Designing a minibinder against Coprothermobacter ribonuclease P protein

The chemical problem at this site is its mixed surface. Arginines and lysines surround exposed hydrophobic side chains and the edge of a β-sheet, so a binder must accommodate charge, nonpolar surface and backbone hydrogen bonding close together. The target is the protein component of ribonuclease P from Coprothermobacter, and the binder has 65 residues. Every structure, and every gain, loss or unchanged result, is computed rather than measured.

Target sequence: MRRSLRLQGKKNFSRVYKEGSVVRSDYVVVYFLPASEQRVAVVVSKRFGNAVRRNRIRRLLLEAWQENHDHLPSGYYIILPRSSLLSVEENVWRSKVKELFHEWQWASGKNSPHCSAVL

Starting binder: QEEESDEEELEAFLDLLEEADEEGNEEAMAIIIAAMIVEFLGEPDELKEVLKANGYDVEIKEVVQ

Each step makes substitutions in the binder and is compared with the parent sequence, the best design up to that point.

Step 1. Glutamine goes in place of Glu2, valine in place of Ile33 and glutamate in place of Lys61. Glu2 grazes target Arg2, Ile33 rests on target Val43 and Ile78, and Lys61 pairs its backbone with target Val40. The predicted effect is neutral, and the parent sequence stays. Gln2 makes no lasting contact, Val33 keeps both hydrophobic partners, and Glu61 adds a hydrogen bond to target Gln66. The backbone pairing persists, as expected of a bond that needs no side chain.

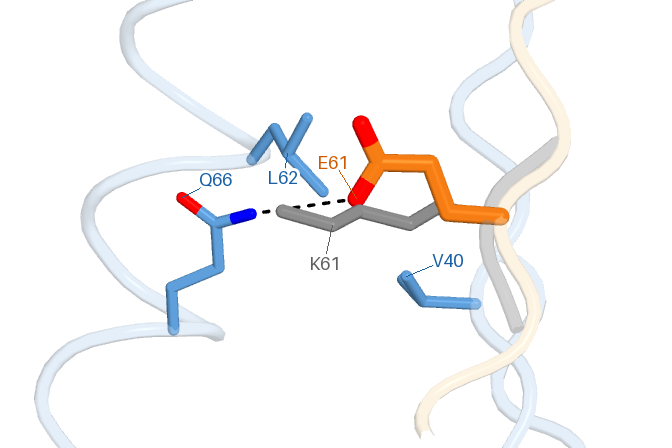
Glutamate in place of Lys61 near target Val40, Leu62 and Gln66, with the old side chain gray, the new one orange and target residues blue. The close-ups each come from a single predicted structure, whose polar contacts are dashed; the text counts only contacts that most of the models share.

Step 2. Leucine goes in place of both Ile37 and Val38 in the second helix. Ile37 only brushes target Ala41 and Ile78, while Val38 contacts target Asn12, Val16 and Tyr76. The result is a predicted gain, and both leucines enter the parent sequence. Leu37 lies against target Tyr76, and Leu38 reaches target Arg15 and Leu33. Leucine's reach and helix preference may suit this patch better than β-branched side chains do, though neither substitution is tested alone.

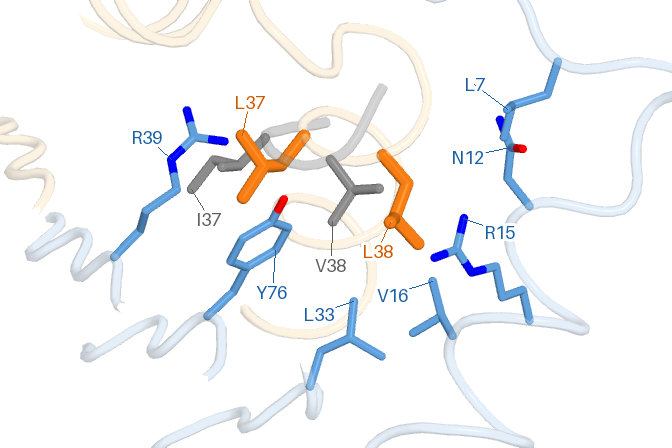
Leucines in place of Ile37 and Val38, with target Asn12, Arg15, Val16, Leu33 and Tyr76.

Step 3. Phenylalanine goes in place of Leu51, which skims target Val43, and lysine in place of Glu59, which forms a salt bridge with target Arg58 and backbone bonding with target Val42. The variant is predicted to bind more weakly and is dropped. Phe51 finds no steady partner. Lys59 keeps the backbone bond but puts a positive charge beside Arg58, so repulsion is a plausible cause.

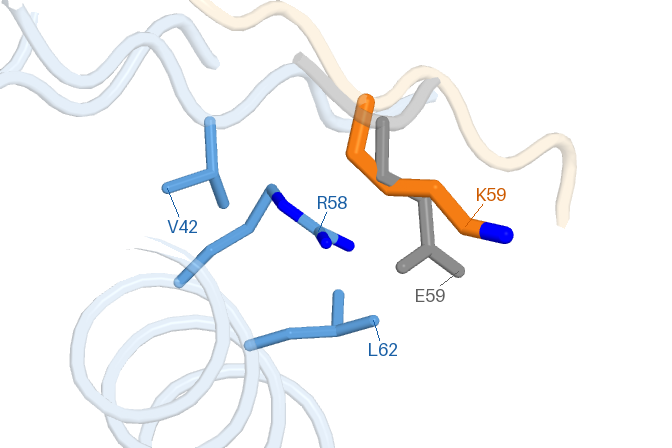
Lysine in place of Glu59, with target Val42, Arg58 and Leu62.

Step 4. Lysine goes in place of Ala28, which grazes target Leu119, and alanine in place of Asp57. On the binder's strand, Asp57 pairs with the backbone of target Val44, contacts target Arg54 and Asn55, and bridges to target Arg58. The predicted effect is positive, and both substitutions carry forward. Lys28 has no steady contact, while Ala57 keeps the pairing and nestles against Arg54, Asn55 and Arg58. A methyl group may fit here without the cost of desolvating a carboxylate, although an indirect contribution from Lys28 remains possible.

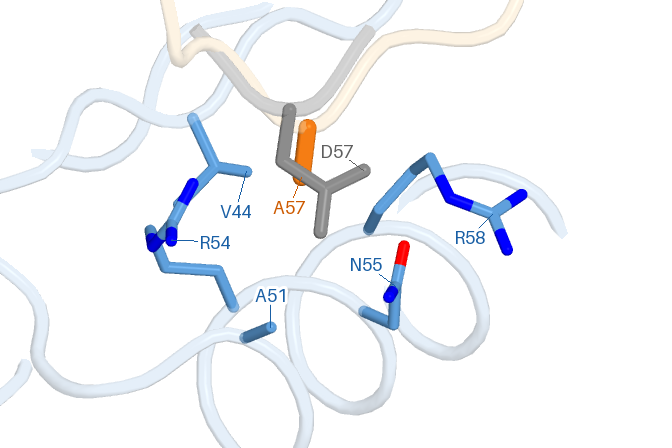
Alanine in place of Asp57, with target Val44, Arg54, Asn55 and Arg58.

Step 5. Glutamine goes in place of Asp21 and glutamate in place of Ala57. Asp21 hydrogen bonds to target Ser45 and forms a salt bridge with target Arg47; Ala57 sits against target Arg54, Asn55 and Arg58. A large predicted loss follows, and the parent sequence stands. The variant has no reliable pose, so its contacts cannot be read. Removing the charge beside Arg47 or crowding position 57 could each be responsible.

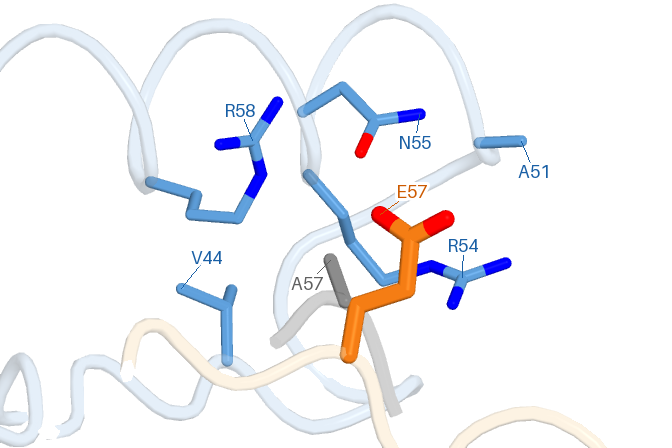
Glutamate in place of Ala57, overlaid on the parent pose near target Val44, Arg54, Asn55 and Arg58.

Step 6. Arginine goes in place of Ser5, histidine in place of Glu26 and methionine in place of Pro44. Ser5 has no steady partner and Pro44 skims target Arg39, but Glu26 bridges to target Arg47, contacts target Val29 and Arg82, and bonds to the backbone of target Ser83. The predicted effect is strongly negative, and the variant is discarded. No binding mode is modelled with confidence. Losing the well-connected Glu26 carboxylate is the likeliest explanation, though it is not isolated.

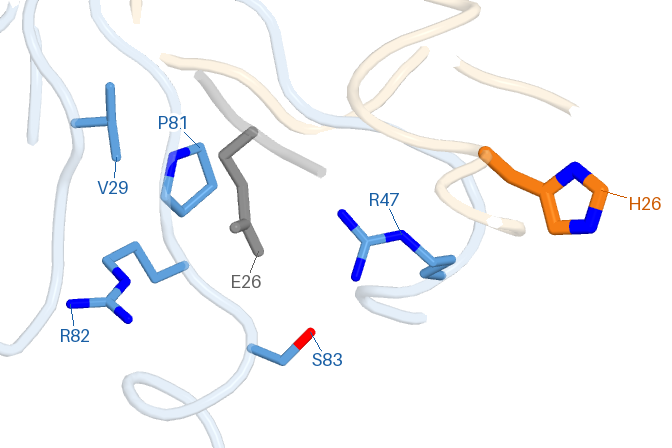
Histidine in place of Glu26, overlaid on the parent pose near target Val29, Arg47, Arg82 and Ser83.

Step 7. Arginine goes in place of Glu7, lysine in place of Ile31 and valine in place of Ile33. Glu7 has no steady contact, Ile31 touches target Phe13 and Val16, and Ile33 touches target Val43, Ile78 and Leu80. This variant is predicted to bind more tightly and becomes the parent sequence. Arg7 stays free of the target, Lys31 lies against target Val16 and Tyr31, and Val33 retains Val43 and Ile78. In the first helix, binder Asp6 and Glu11 gain salt bridges to target Arg6 and Arg3, respectively. Those bridges may explain the gain, but no single substitution can be credited.

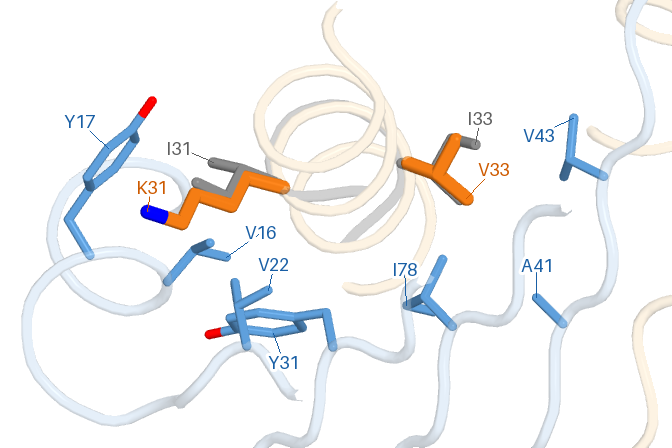
Lysine in place of Ile31 and valine in place of Ile33, with target Val16, Tyr31, Val43 and Ile78.

Step 8. Tyrosine goes in place of binder Phe13, which rests on target Leu5 and Phe13, and proline in place of Leu41, which rests on target Arg39 and Tyr76. The outcome is a predicted loss, so neither is kept. Tyr13 merely brushes target Gly9, and Pro41 trades its packing for a backbone hydrogen bond to Arg39. Binder Asp6 and Glu9 also lose contacts with target Arg6. Reduced hydrophobic packing at either position could account for the result.

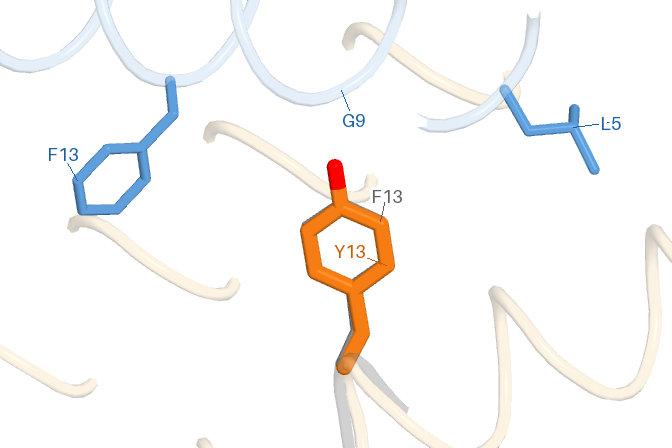
Tyrosine in place of binder Phe13, with target Leu5, Gly9 and Phe13.

Step 9. Arginine goes in place of Lys52, which has no steady contact, and glutamate in place of Lys61, the backbone partner of target Val40. Predicted binding is essentially unchanged, and the parent sequence remains. Arg52 finds no partner either, while Glu61 keeps the pairing and reaches target Leu62 and Gln66. Binder Glu59 loses its bridge to target Arg58, which may offset those additions.

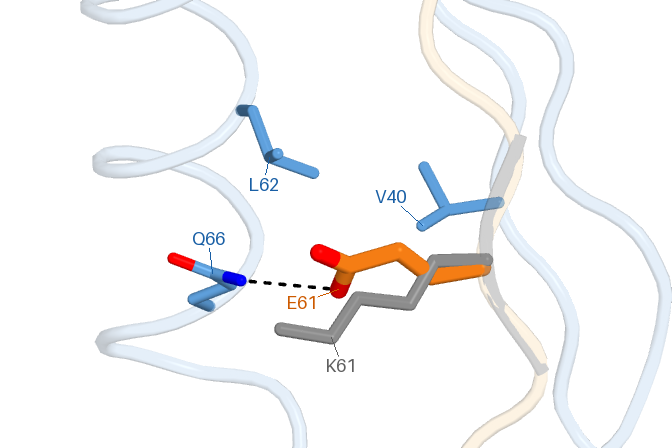
Glutamate in place of Lys61, with target Val40, Leu62 and Gln66.

Step 10. Lysine goes in place of Glu9, phenylalanine in place of Leu51 and glutamate in place of Lys61. Glu9 touches target Leu5 and holds target Arg6 by a salt bridge and a hydrogen bond, Leu51 has no steady partner, and Lys61 pairs with target Val40. The predicted effect is negative, and the variant is set aside. Phe51 meets target Val43 and Glu61 again reaches target Leu62 and Gln66, but Lys9 keeps only Leu5. The bridges from binder Asp6 and Glu11 vanish too, suggesting that the charge reversal loosens the first helix from the target's arginines.

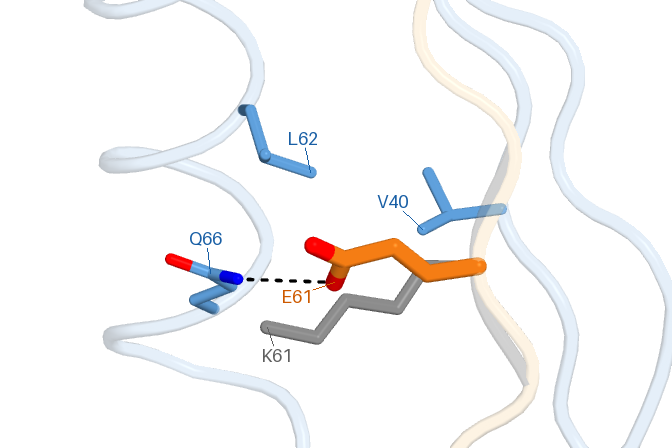
Glutamate in place of Lys61 beside target Val40, Leu62 and Gln66.

Step 11. Leucine goes in place of Ser5, which grazes target Arg6, and phenylalanine in place of Leu51, which has no lasting contact. The variant is predicted to bind far more weakly and is dropped. Its pose is too uncertain to interpret, and the sparse original contacts do not explain the loss.

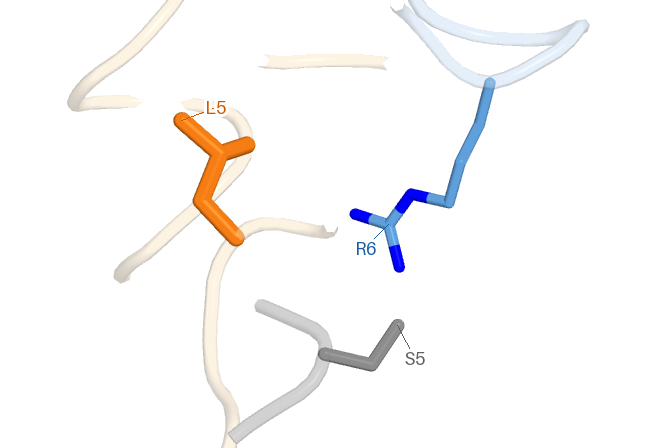
Leucine in place of Ser5, overlaid on the parent pose near target Arg6.

Step 12. Glutamine goes in place of Glu19, which has no steady partner, and arginine in place of Glu26, which engages target Val29, Arg47, Arg82 and Ser83. The predicted loss is large, and the parent sequence holds. No dependable pose emerges. Arg26 would put a positive charge between target arginines, and together with step 6 this suggests a preference for an acid here.

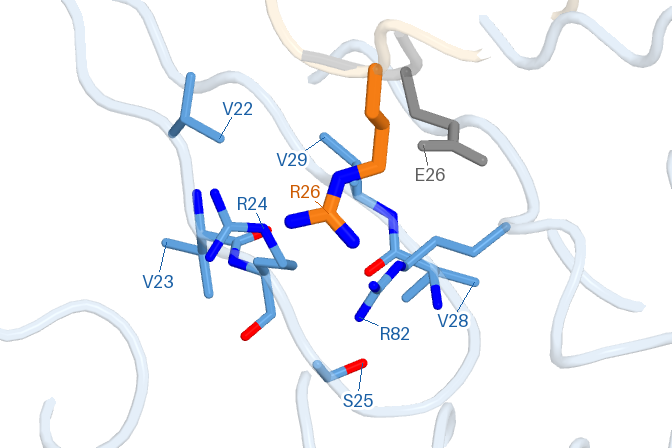
Arginine in place of Glu26, overlaid on the parent pose near target Arg24, Val29 and Arg82.

Step 13. Leucine goes in place of Pro44, which has no steady contact, and glutamate in place of Lys61, which pairs with target Val40. Predicted binding stays about level, and neither is adopted. Leu44 just grazes target Arg39, and Glu61 keeps its pairing while reaching target Leu62 and Gln66. Those added contacts appear to be worth little.

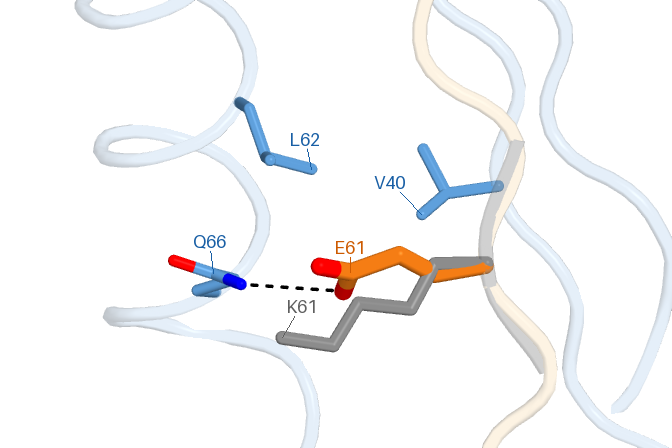
Glutamate in place of Lys61, shown with target Val40, Leu62 and Gln66.

Step 14. Leucine goes in place of Ser5, glycine in place of Ala35 and valine in place of Glu39. Ser5 skims target Arg6, Ala35 rests on target Phe13, and Glu39 bridges to Arg6 and hydrogen bonds to target Asn12. The variant is predicted to bind more weakly and is not kept. Leu5 has no partner, Gly35 and Val39 barely reach the target, and binder Asp6 and Glu9 lose contacts with Arg6. Lost packing, lost charge pairing and glycine's poor helix propensity may all contribute.

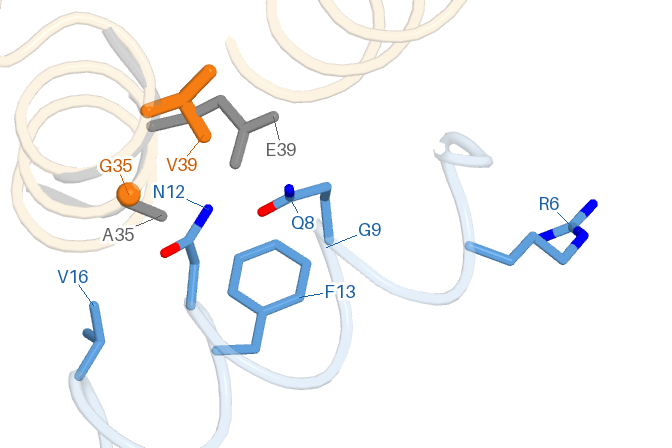
Glycine in place of Ala35 and valine in place of Glu39, with target Arg6, Asn12, Phe13 and Val16.

Step 15. Tyrosine goes in place of binder Phe13, which lies on target Leu5 and Phe13, and leucine in place of Pro44, which has no steady partner. The predicted effect is sharply negative, leaving the parent sequence in place. Neither new residue holds a contact, and binder Asp6 and Glu9 lose their bridges to target Arg6. Since Leu44 is tolerated in step 13, tyrosine is the likelier cause; its hydroxyl may be unwelcome on this nonpolar patch.

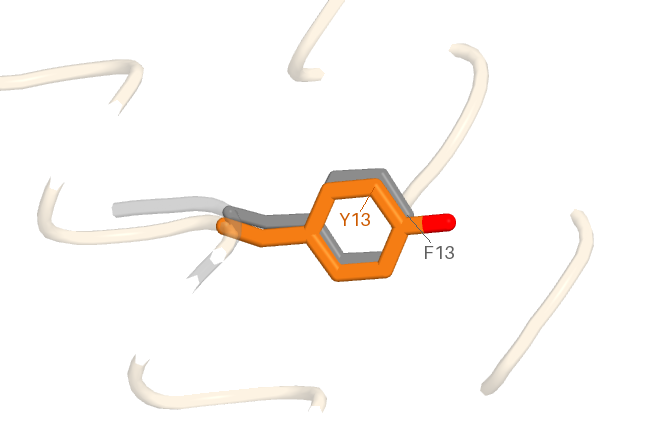
Tyrosine in place of binder Phe13, with the parent binder overlaid on the variant's pose and no target residue near enough to draw.

Step 16. Tryptophan goes in place of Glu27, which touches target Val22 and bridges to target Arg24, and glutamine in place of Leu38, which contacts target Asn12, Arg15, Leu33 and Tyr76. A large predicted loss rules out the pair. The binder cannot be placed with confidence. Either losing the salt bridge or putting a polar amide into the hydrophobic contact could be the cause.

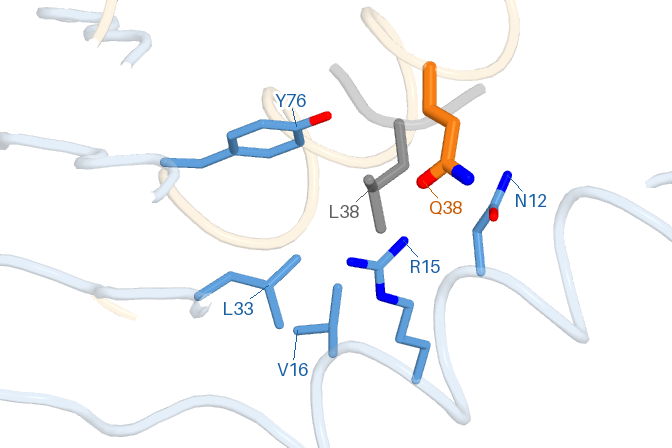
Glutamine in place of Leu38, overlaid on the parent pose near target Asn12, Arg15, Leu33 and Tyr76.

Step 17. Phenylalanine goes in place of Met29, which rests on target Leu80, and glutamate in place of Ala35, which rests on target Phe13. Binding is predicted to be much weaker, and neither is retained. Phe29 keeps Leu80 and adds target Val43 and Ser45, while Glu35 stays against Phe13. Binder Glu9 and Glu11 lose contacts with target Arg6 and Arg3. Pressing a carboxylate against an aromatic ring may be costly, though Phe29 could also disturb the fit.

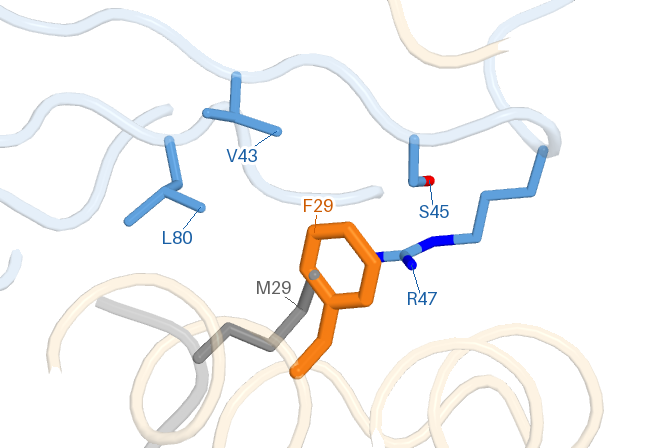
Phenylalanine in place of Met29, with target Val43, Ser45, Arg47 and Leu80.

The best design is the parent sequence from step 7, carrying Arg7, Lys28, Lys31, Val33, Leu37, Leu38 and Ala57. It is predicted to bind far more tightly than the starting binder, with a confidently modelled interface.

Final binder: QEEESDREELEAFLDLLEEADEEGNEEKMAKIVAAMLLEFLGEPDELKEVLKANGYAVEIKEVVQ

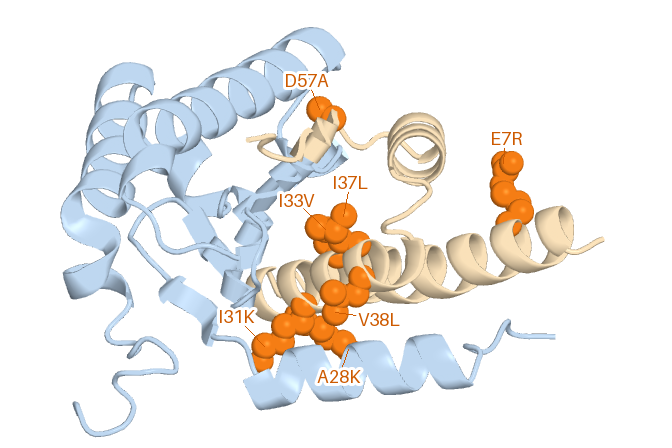
The whole final complex, with the target pale blue, the binder pale orange and side chains that differ from the start as orange spheres.

The predictions favor a hydrophobic center bordered by acids, with the caveat that substitutions are always tested in groups. In the center, they favor phenylalanine at binder position 13 against target Leu5 and Phe13, and alanine at 35 against that same target ring. Binder Met29 and Val33 cover target Leu80, Val43 and Ile78, while leucines at 37, 38 and 41 gather around target Tyr76.

Around the border, the favored design uses binder Asp6, Glu9 and Glu39 for target Arg6, and Glu11 and Asp15 for target Arg3. Binder Asp21 and Glu26 meet target Arg47, Glu27 meets target Arg24, and Glu59 meets target Arg58. Binder positions 57, 59, 61 and 63 pair through their backbones with target Val44, Val42, Val40 and Gln38, with a small side chain favored at 57 and either lysine or glutamate accepted at 61.

The predictions argue against positive charges at binder positions 9, 26 and 59, tyrosine at 13, and polar side chains at 35 and 38. Phenylalanine at 51 and larger residues at 5 appear only in variants predicted to bind more weakly, for reasons the contacts leave unclear. Even on this basic target, the predictions favor placing each acid where it can reach an arginine without intruding on close packing.